# Side-chain substitutions in a minibinder against EspC

A lone tryptophan marks one end of the binding site on excreted virulence factor EspC (type VII ESX diderm) from Micromonosporaceae. The rest of the site is mostly helical and rich in leucine and arginine.

Target sequence: MDRLRDLAGRLDTAAGDLADLARRLPYTGPDAGAFGADGPGRLGEIGAILHRQWSTALDNRTRELLATAERLTDTGTALRVAETAYADSDTAAYRRRPAET

Starting 93-residue binder: MSEEEKKIVETIARIILSARKAKKFLDAHIEFLRKHGKGIMSPEELEENIEYSEEEKKVLDNVEELLKEAIKVLGADPEEAIEEAEKKIKEAA

Computed backbone of the complex, before any changes:
Amino acid sequence: MDRLRDLAGRLDTAAGDLADLARRLPYTGPDAGAFGADGPGRLGEIGAILHRQWSTALDNRTRELLATAERLTDTGTALRVAETAYADSDTAAYRRRPAET
Amino acid sequence: MSEEEKKIVETIARIILSARKAKKFLDAHIEFLRKHGKGIMSPEELEENIEYSEEEKKVLDNVEELLKEAIKVLGADPEEAIEEAEKKIKEAA
Repeated sequence: MDRLRDLAGRLDTAAGDLADLARRLPYTGPDAGAFGADGPGRLGEIGAILHRQWSTALDNRTRELLATAERLTDTGTALRVAETAYADSDTAAYRRRPAET
Repeated sequence: MSEEEKKIVETIARIILSARKAKKFLDAHIEFLRKHGKGIMSPEELEENIEYSEEEKKVLDNVEELLKEAIKVLGADPEEAIEEAEKKIKEAA
């Protein structure tokens, strides 16, 4: 059961790494002007569409990574609860024995 | 295996599937960057964004391996657990 505690710790580390990566973007996304949205007519319309696609993709990426990180933390907690339950069960059995050392 | 351990295994398998979904979003993001990125950022910024997204994928690969190991420690087969979780998701849809 020491393996459950070890895995929970490694999951917590991975969750933290993932959340940090998701929050720290190397490029926070260009505004609509960078996509040519200020341009005339159809060029401006195409630019706005591309900007929206970029923004949606970036948001989806961040949202999914943060959600995964949260689930990893929850899993680590669940593994620790299971490890503690095994330890408490062993302690209860030990206490019922007439043994002191 | 206890019912509690079975529930934990199912939850872990569902998280593996979520991690795979997140990797698919990262693949789509990288593809967008390769198709359109030169028009919206410098070559240096584009390379950094692609490499950063690849790093995120590597973290998710490590996550999947850790979760498979957790399933094994709990006494189940990871591939069987993943297949069962995927089947349940499709049946619920």

All structures were computed, so every binding effect described here is a prediction rather than a measurement. Each step mutated the reference, meaning the best binder up to that point.

## Step 1: H29V

H29, in the binder's first helix, rested against target W54. With H29V, predicted affinity stayed level with the reference. Valine only grazed target A57, suggesting that the histidine's contact had contributed little.

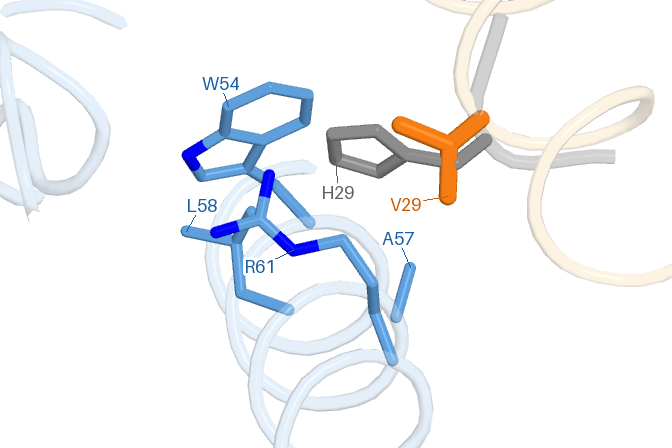
H29V near target W54, A57, L58 and R61, with the old side chain gray, the new one orange and target residues blue. In every panel, a dashed line is a polar contact in that particular model; the text goes by what most predictions agree on, which may be fewer bonds.

## Step 2: L67K

L67, in the binder's second helix, lay against target L11 and L72. Predicted binding by the L67K variant trailed the reference by a wide margin. No reliable bound arrangement emerged, plausibly because a charge is costly to bury between leucines.

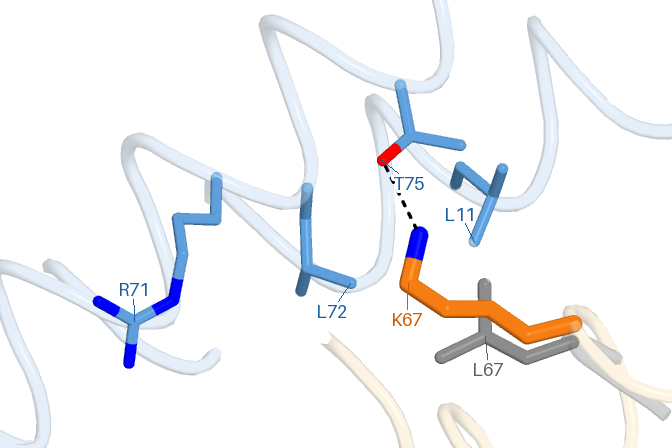
L67K with target L11, R71, L72 and T75.

## Step 3: V63F

One turn earlier, binder V63 met target L72. V63F was predicted to make a far poorer binder than the reference. The complex could not be modelled with confidence. Phenylalanine is also hydrophobic, so its bulk was the likelier problem.

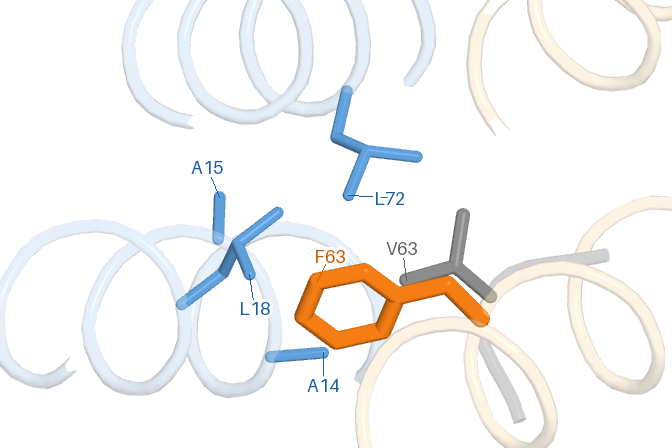
V63F with target A14, A15, L18 and L72.

## Step 4: I40L and V63K

Binder I40, ending the first helix, touched target P30 and F35, while V63 touched target L72. The I40L/V63K variant was expected to bind much worse, and its placement was uncertain. Lysine at a hydrophobic contact was the natural suspect, although neither mutation was tested alone.

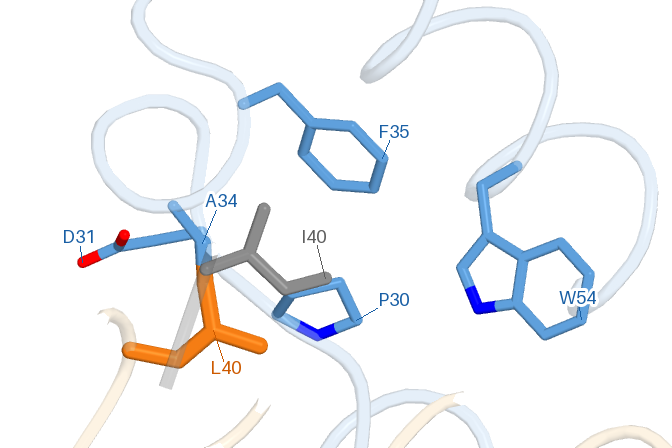
I40L with target P30, A34, F35 and W54.

## Step 5: E55W and V73Y

In the second helix, E55 leaned on target L21, and V73 on target R3, L4 and L7. Benchmarked against the reference, E55W/V73Y ranked far lower for predicted binding. The model found no dependable fit. Either large ring could have crowded the interface.

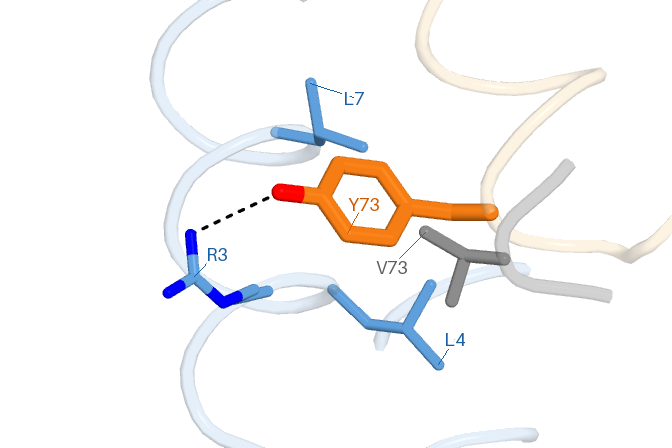
V73Y with target R3, L4 and L7.

## Step 6: S18D and L66F

Binder S18, in the first helix, hydrogen-bonded to target R71, and L66, in the second, contacted target R10 and L11. With S18D and L66F, the modelled complex seemed more loosely bound. Its geometry was too uncertain to assign contacts or to separate the effects of added charge and added bulk.

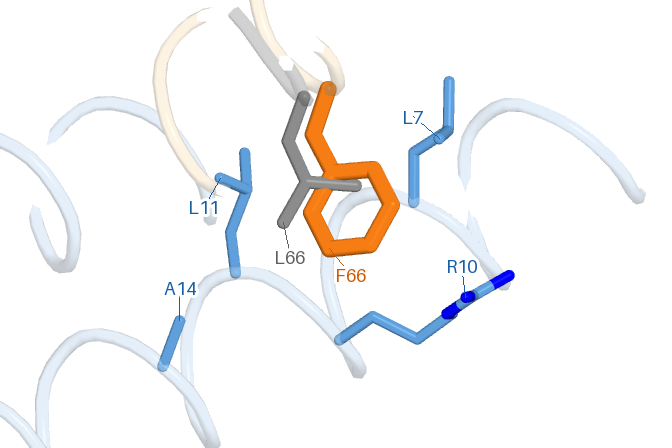
L66F with target L7, R10, L11 and A14.

## Step 7: L33R

L33, in the first helix, sat against target W54. With L33R, predicted affinity rose far above the reference, and the mutation was carried forward. Arginine only brushed W54, so its direct contact did not explain the gain. Elsewhere, binder E55 formed a salt bridge with target R24 and binder L74 reached target L79, perhaps reflecting a better seating of the whole binder.

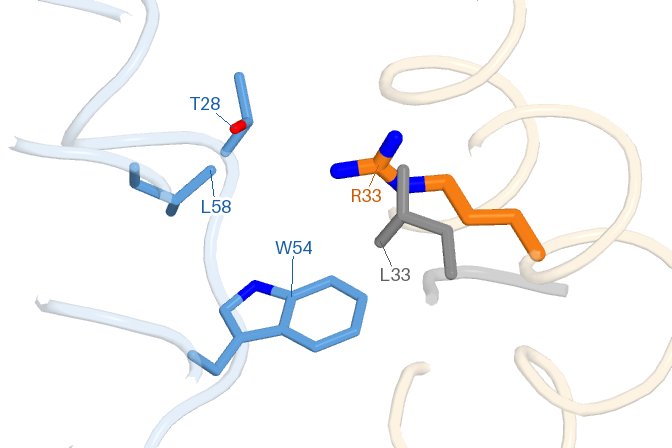
L33R with target T28, W54 and L58.

## Step 8: T11R and G39W

Neither T11 nor G39, both in the binder's first helix, had a persistent target contact. Predicted binding by T11R/G39W resembled that of the reference. The arginine skimmed target D74, T75 and A78, the tryptophan skimmed target A34, and binder L74 lost target L79. Both positions seemed peripheral enough to accept large side chains without profiting from them.

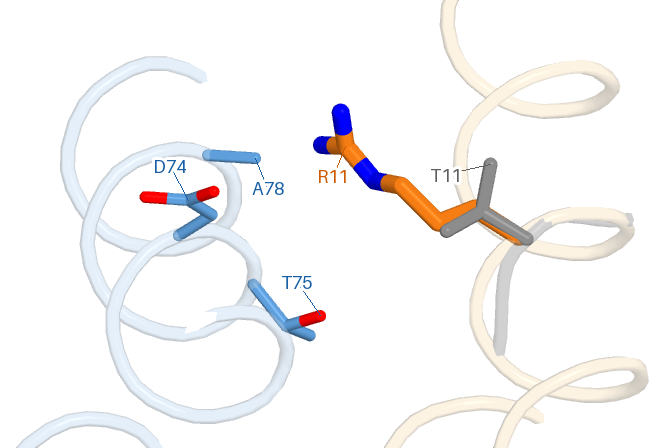
T11R with target D74, T75 and A78.

## Step 9: E5K

Near the binder's N terminus, E5 hydrogen-bonded to target Y86. E5K was predicted to leave binding essentially unchanged. Lysine lay against the tyrosine instead, while binder S18 bonded to target R71 and binder L74 touched target L4. Charge apparently mattered little at this edge.

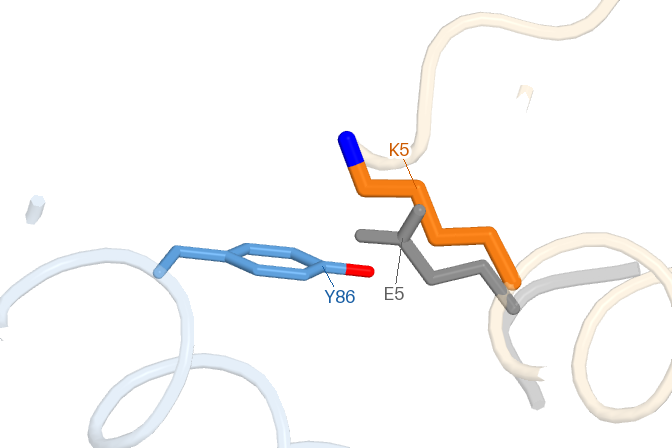
E5K with target Y86.

## Step 10: L60Y

L60, midway along the second helix, contacted target L18. The L60Y variant was predicted to bind better, and it became the reference. Tyrosine reached both target L18 and L65, suggesting that there was room here for a broad ring to cover more hydrophobic surface.

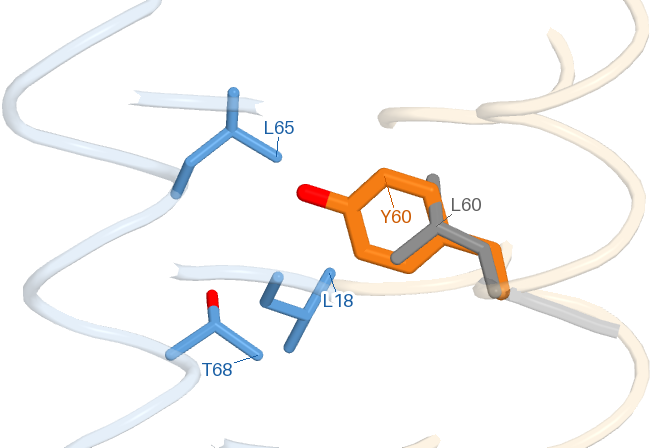
L60Y with target L18, L65 and T68.

## Step 11: E56Q and Y60L

Binder E56, a turn from Y60, formed a salt bridge with target R61 and touched target L21 and L65. Y60 spanned target L18 and L65. The E56Q/Y60L variant ranked far below the reference for predicted binding.

Glutamine kept only L21 and leucine only L18. Binder E55 also lost its hold on target L21 and R24, and new first-helix contacts, including a salt bridge from binder K21 to target E64, did not compensate. The drop exceeded the earlier gain from L60Y, hinting that the charge of E56 mattered too.

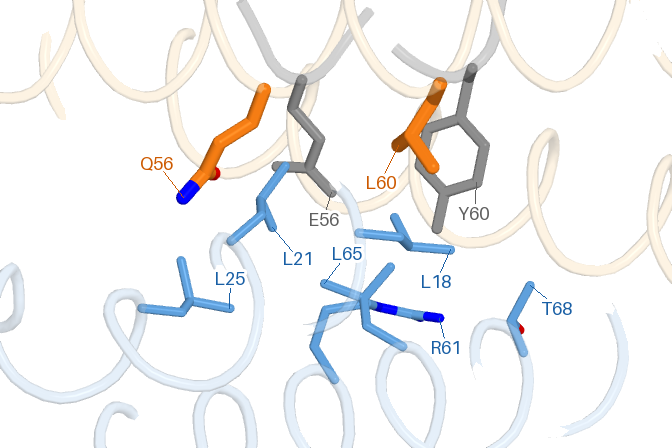
E56Q and Y60L with target L18, L21, R61 and L65.

## Step 12: S18D

In this reference, binder S18 lay only loosely against target E64 and R71. With S18D, the modelled complex seemed just as tightly bound. Aspartate formed a salt bridge with R71, but nearby E64 or the cost of shedding water may have offset it. This pointed to L66F as the liability in step 6, albeit in a different background.

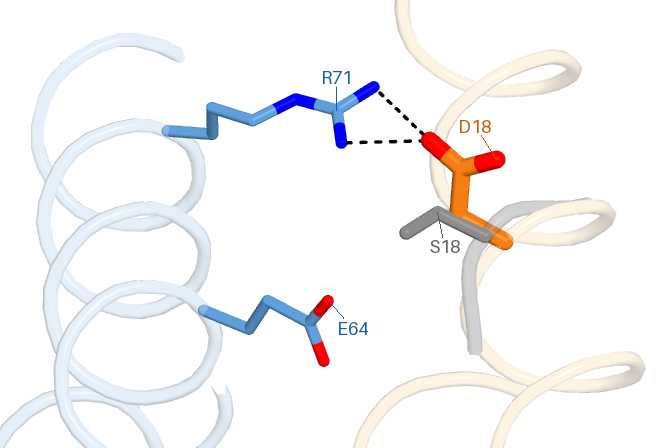
S18D with target E64 and R71.

## Step 13: L74Y

L74, late in the binder's second helix, touched target L4. The computed affinity of L74Y stayed about level with the reference. Tyrosine turned to target L79. Gains elsewhere, such as binder A70 meeting L79, seemed to balance losses such as binder V73 leaving target L7.

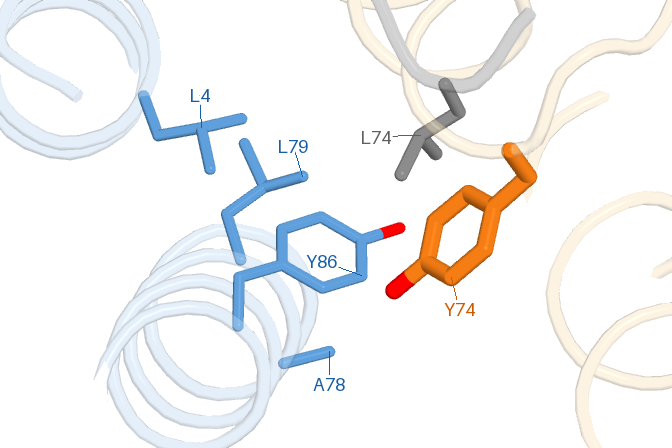
L74Y with target L4, A78, L79 and Y86.

## Step 14: L66Q

Binder L66 lay across target R10 and L11. Predicted binding by L66Q fell short of the reference. Glutamine stayed against R10 and hydrogen-bonded to it, but lost L11. The polar bond was apparently a poor exchange for hydrophobic contact.

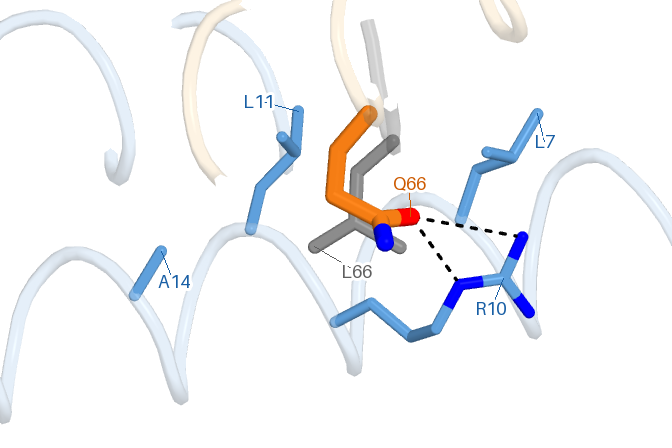
L66Q with target L7, R10, L11 and A14.

## Step 15: N62Q

N62, in the second helix, made glancing contact with target A14. N62Q was predicted to give an equivalent binder. Glutamine had no lasting target contact, consistent with a marginal position, and small gains elsewhere, including a hydrogen bond from binder S18 to target E64, made no evident difference.

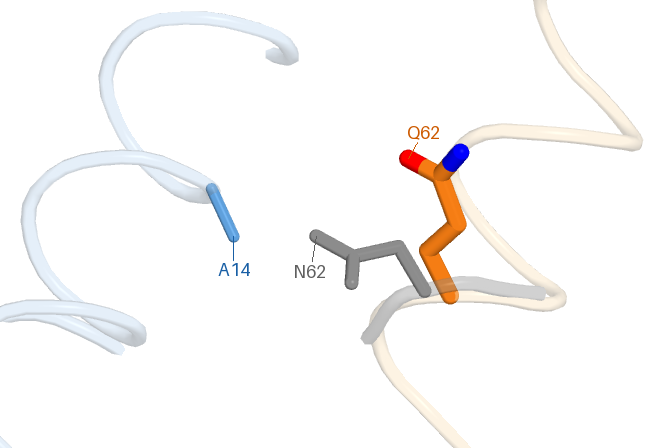
N62Q with target A14.

## Step 16: E56R and L66I

Binder E56 paired with target R61 and touched target L21 and L65, while L66 covered target R10 and L11. The E56R/L66I variant was predicted to bind worse. Arginine kept the leucine contacts but lost the salt bridge, and isoleucine added target L7. Binder Y60, L67 and V73 each lost a leucine partner. Repulsion from R61 was a plausible cause, although the branched isoleucine could also have disturbed the fit.

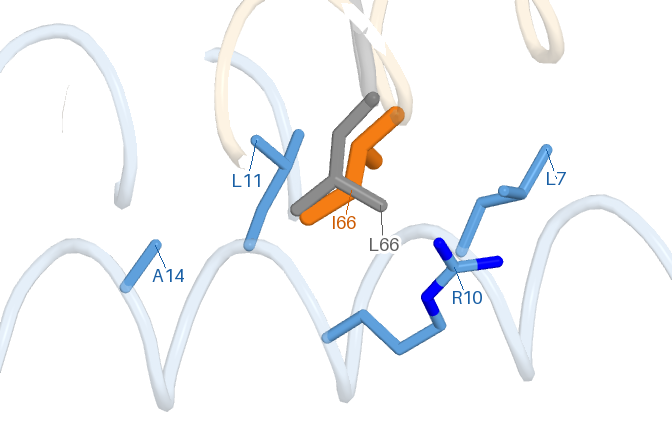
L66I with target L7, R10, L11 and A14.

## Step 17: H29F and Y52F

Binder H29 now only skirted target R61. Y52, in the second helix, hydrogen-bonded to the backbone of target L21 and lay against target L21, R24, L25 and T28. H29F/Y52F ranked above the reference for predicted binding, and both mutations were kept.

F29 settled against target W54, and F52 retained the tyrosine's packing without its hydrogen bond. Binder M41 also reached W54, I40 met target F35, and S18 bonded to target E64. A fuller hydrophobic cluster around the tryptophan may explain the gain, but neither mutation could be credited alone.

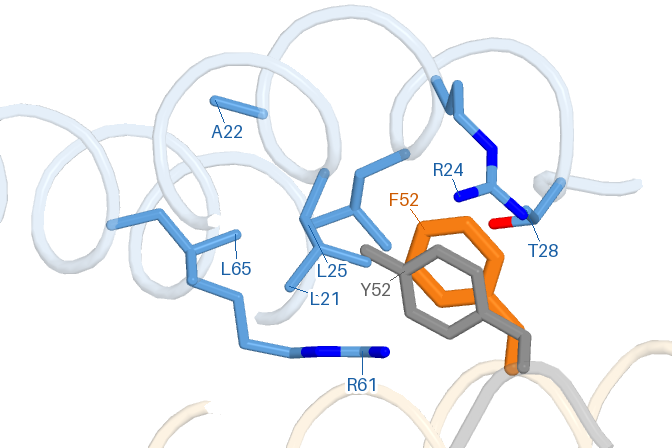
Y52F with target L21, R24, L25 and T28.

## Step 18: S18E and F29D

Binder S18 hydrogen-bonded to target E64, and F29 rested on target W54. With S18E and F29D, the modelled complex seemed less tightly bound. The acids only grazed target R71 and R61, respectively, and binder S53 lost its hydrogen bond to R61. Since position 18 had tolerated an acid before, replacing the ring beside W54 with a charge was the likelier cause, though not an isolated one.

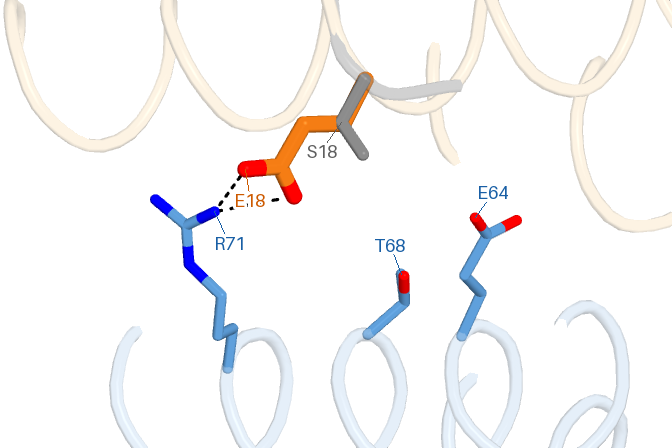
S18E with target E64, T68 and R71.

## Step 19: F52E

Binder F52 contacted target L21, R24, L25 and T28. With F52E, predicted affinity stayed about level with the reference, which was retained. Glutamate gave up those contacts and formed a salt bridge with target R61, apparently an even trade.

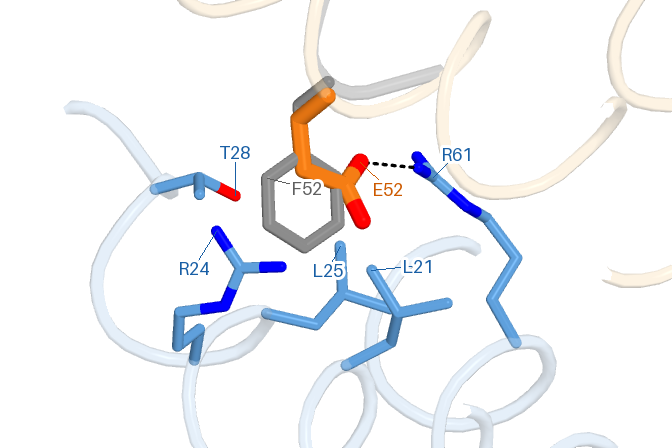
F52E with target L21, R24, L25, T28 and R61.

## The resulting design

The best design came from step 17 and carried H29F, L33R, Y52F and L60Y. It was predicted to bind far better than the starting binder, with a confidently modelled interface.

Final sequence: MSEEEKKIVETIARIILSARKAKKFLDAFIEFRRKHGKGIMSPEELEENIEFSEEEKKVYDNVEELLKEAIKVLGADPEEAIEEAEKKIKEAA

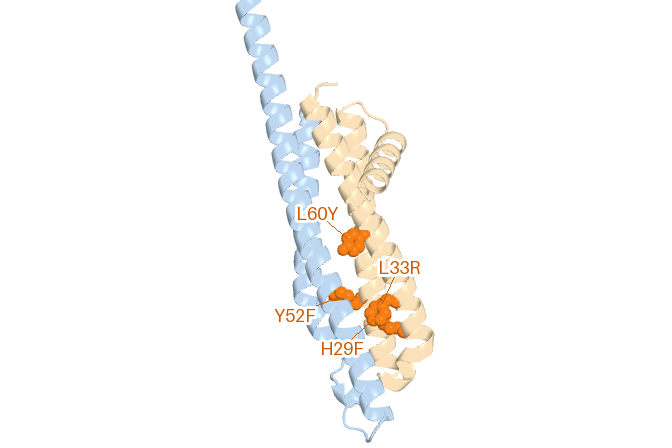
The final complex, with the target pale blue, the binder pale orange and side chains that differ from the start as orange spheres.

## What the target wanted from a binder

The predictions favored a hydrophobic stripe along the binder's second helix, facing target L11, L18, L65 and L72. Tyrosine suited position 60, a small valine suited 63, and leucine suited 66 and 67. Glutamate at 56, opposite target R61, also appeared valuable, although it was only ever replaced alongside another mutation.

Near target W54, the predictions favored arginine at binder position 33, for unclear reasons and despite its closeness to target R61. They also favored phenylalanine at 29, introduced together with phenylalanine at 52, where glutamate served about as well. Binder positions 5, 11, 18, 39, 62 and 74 accepted substitutions without predicted benefit.

The changes to avoid, by these predictions, were a charge at binder position 67, a bulky ring at 63 and a polar residue at 66. Paired mutations argued more tentatively against lysine at 63, an acid at 29, loss of the acid at 56, and large rings at 55, 66 or 73.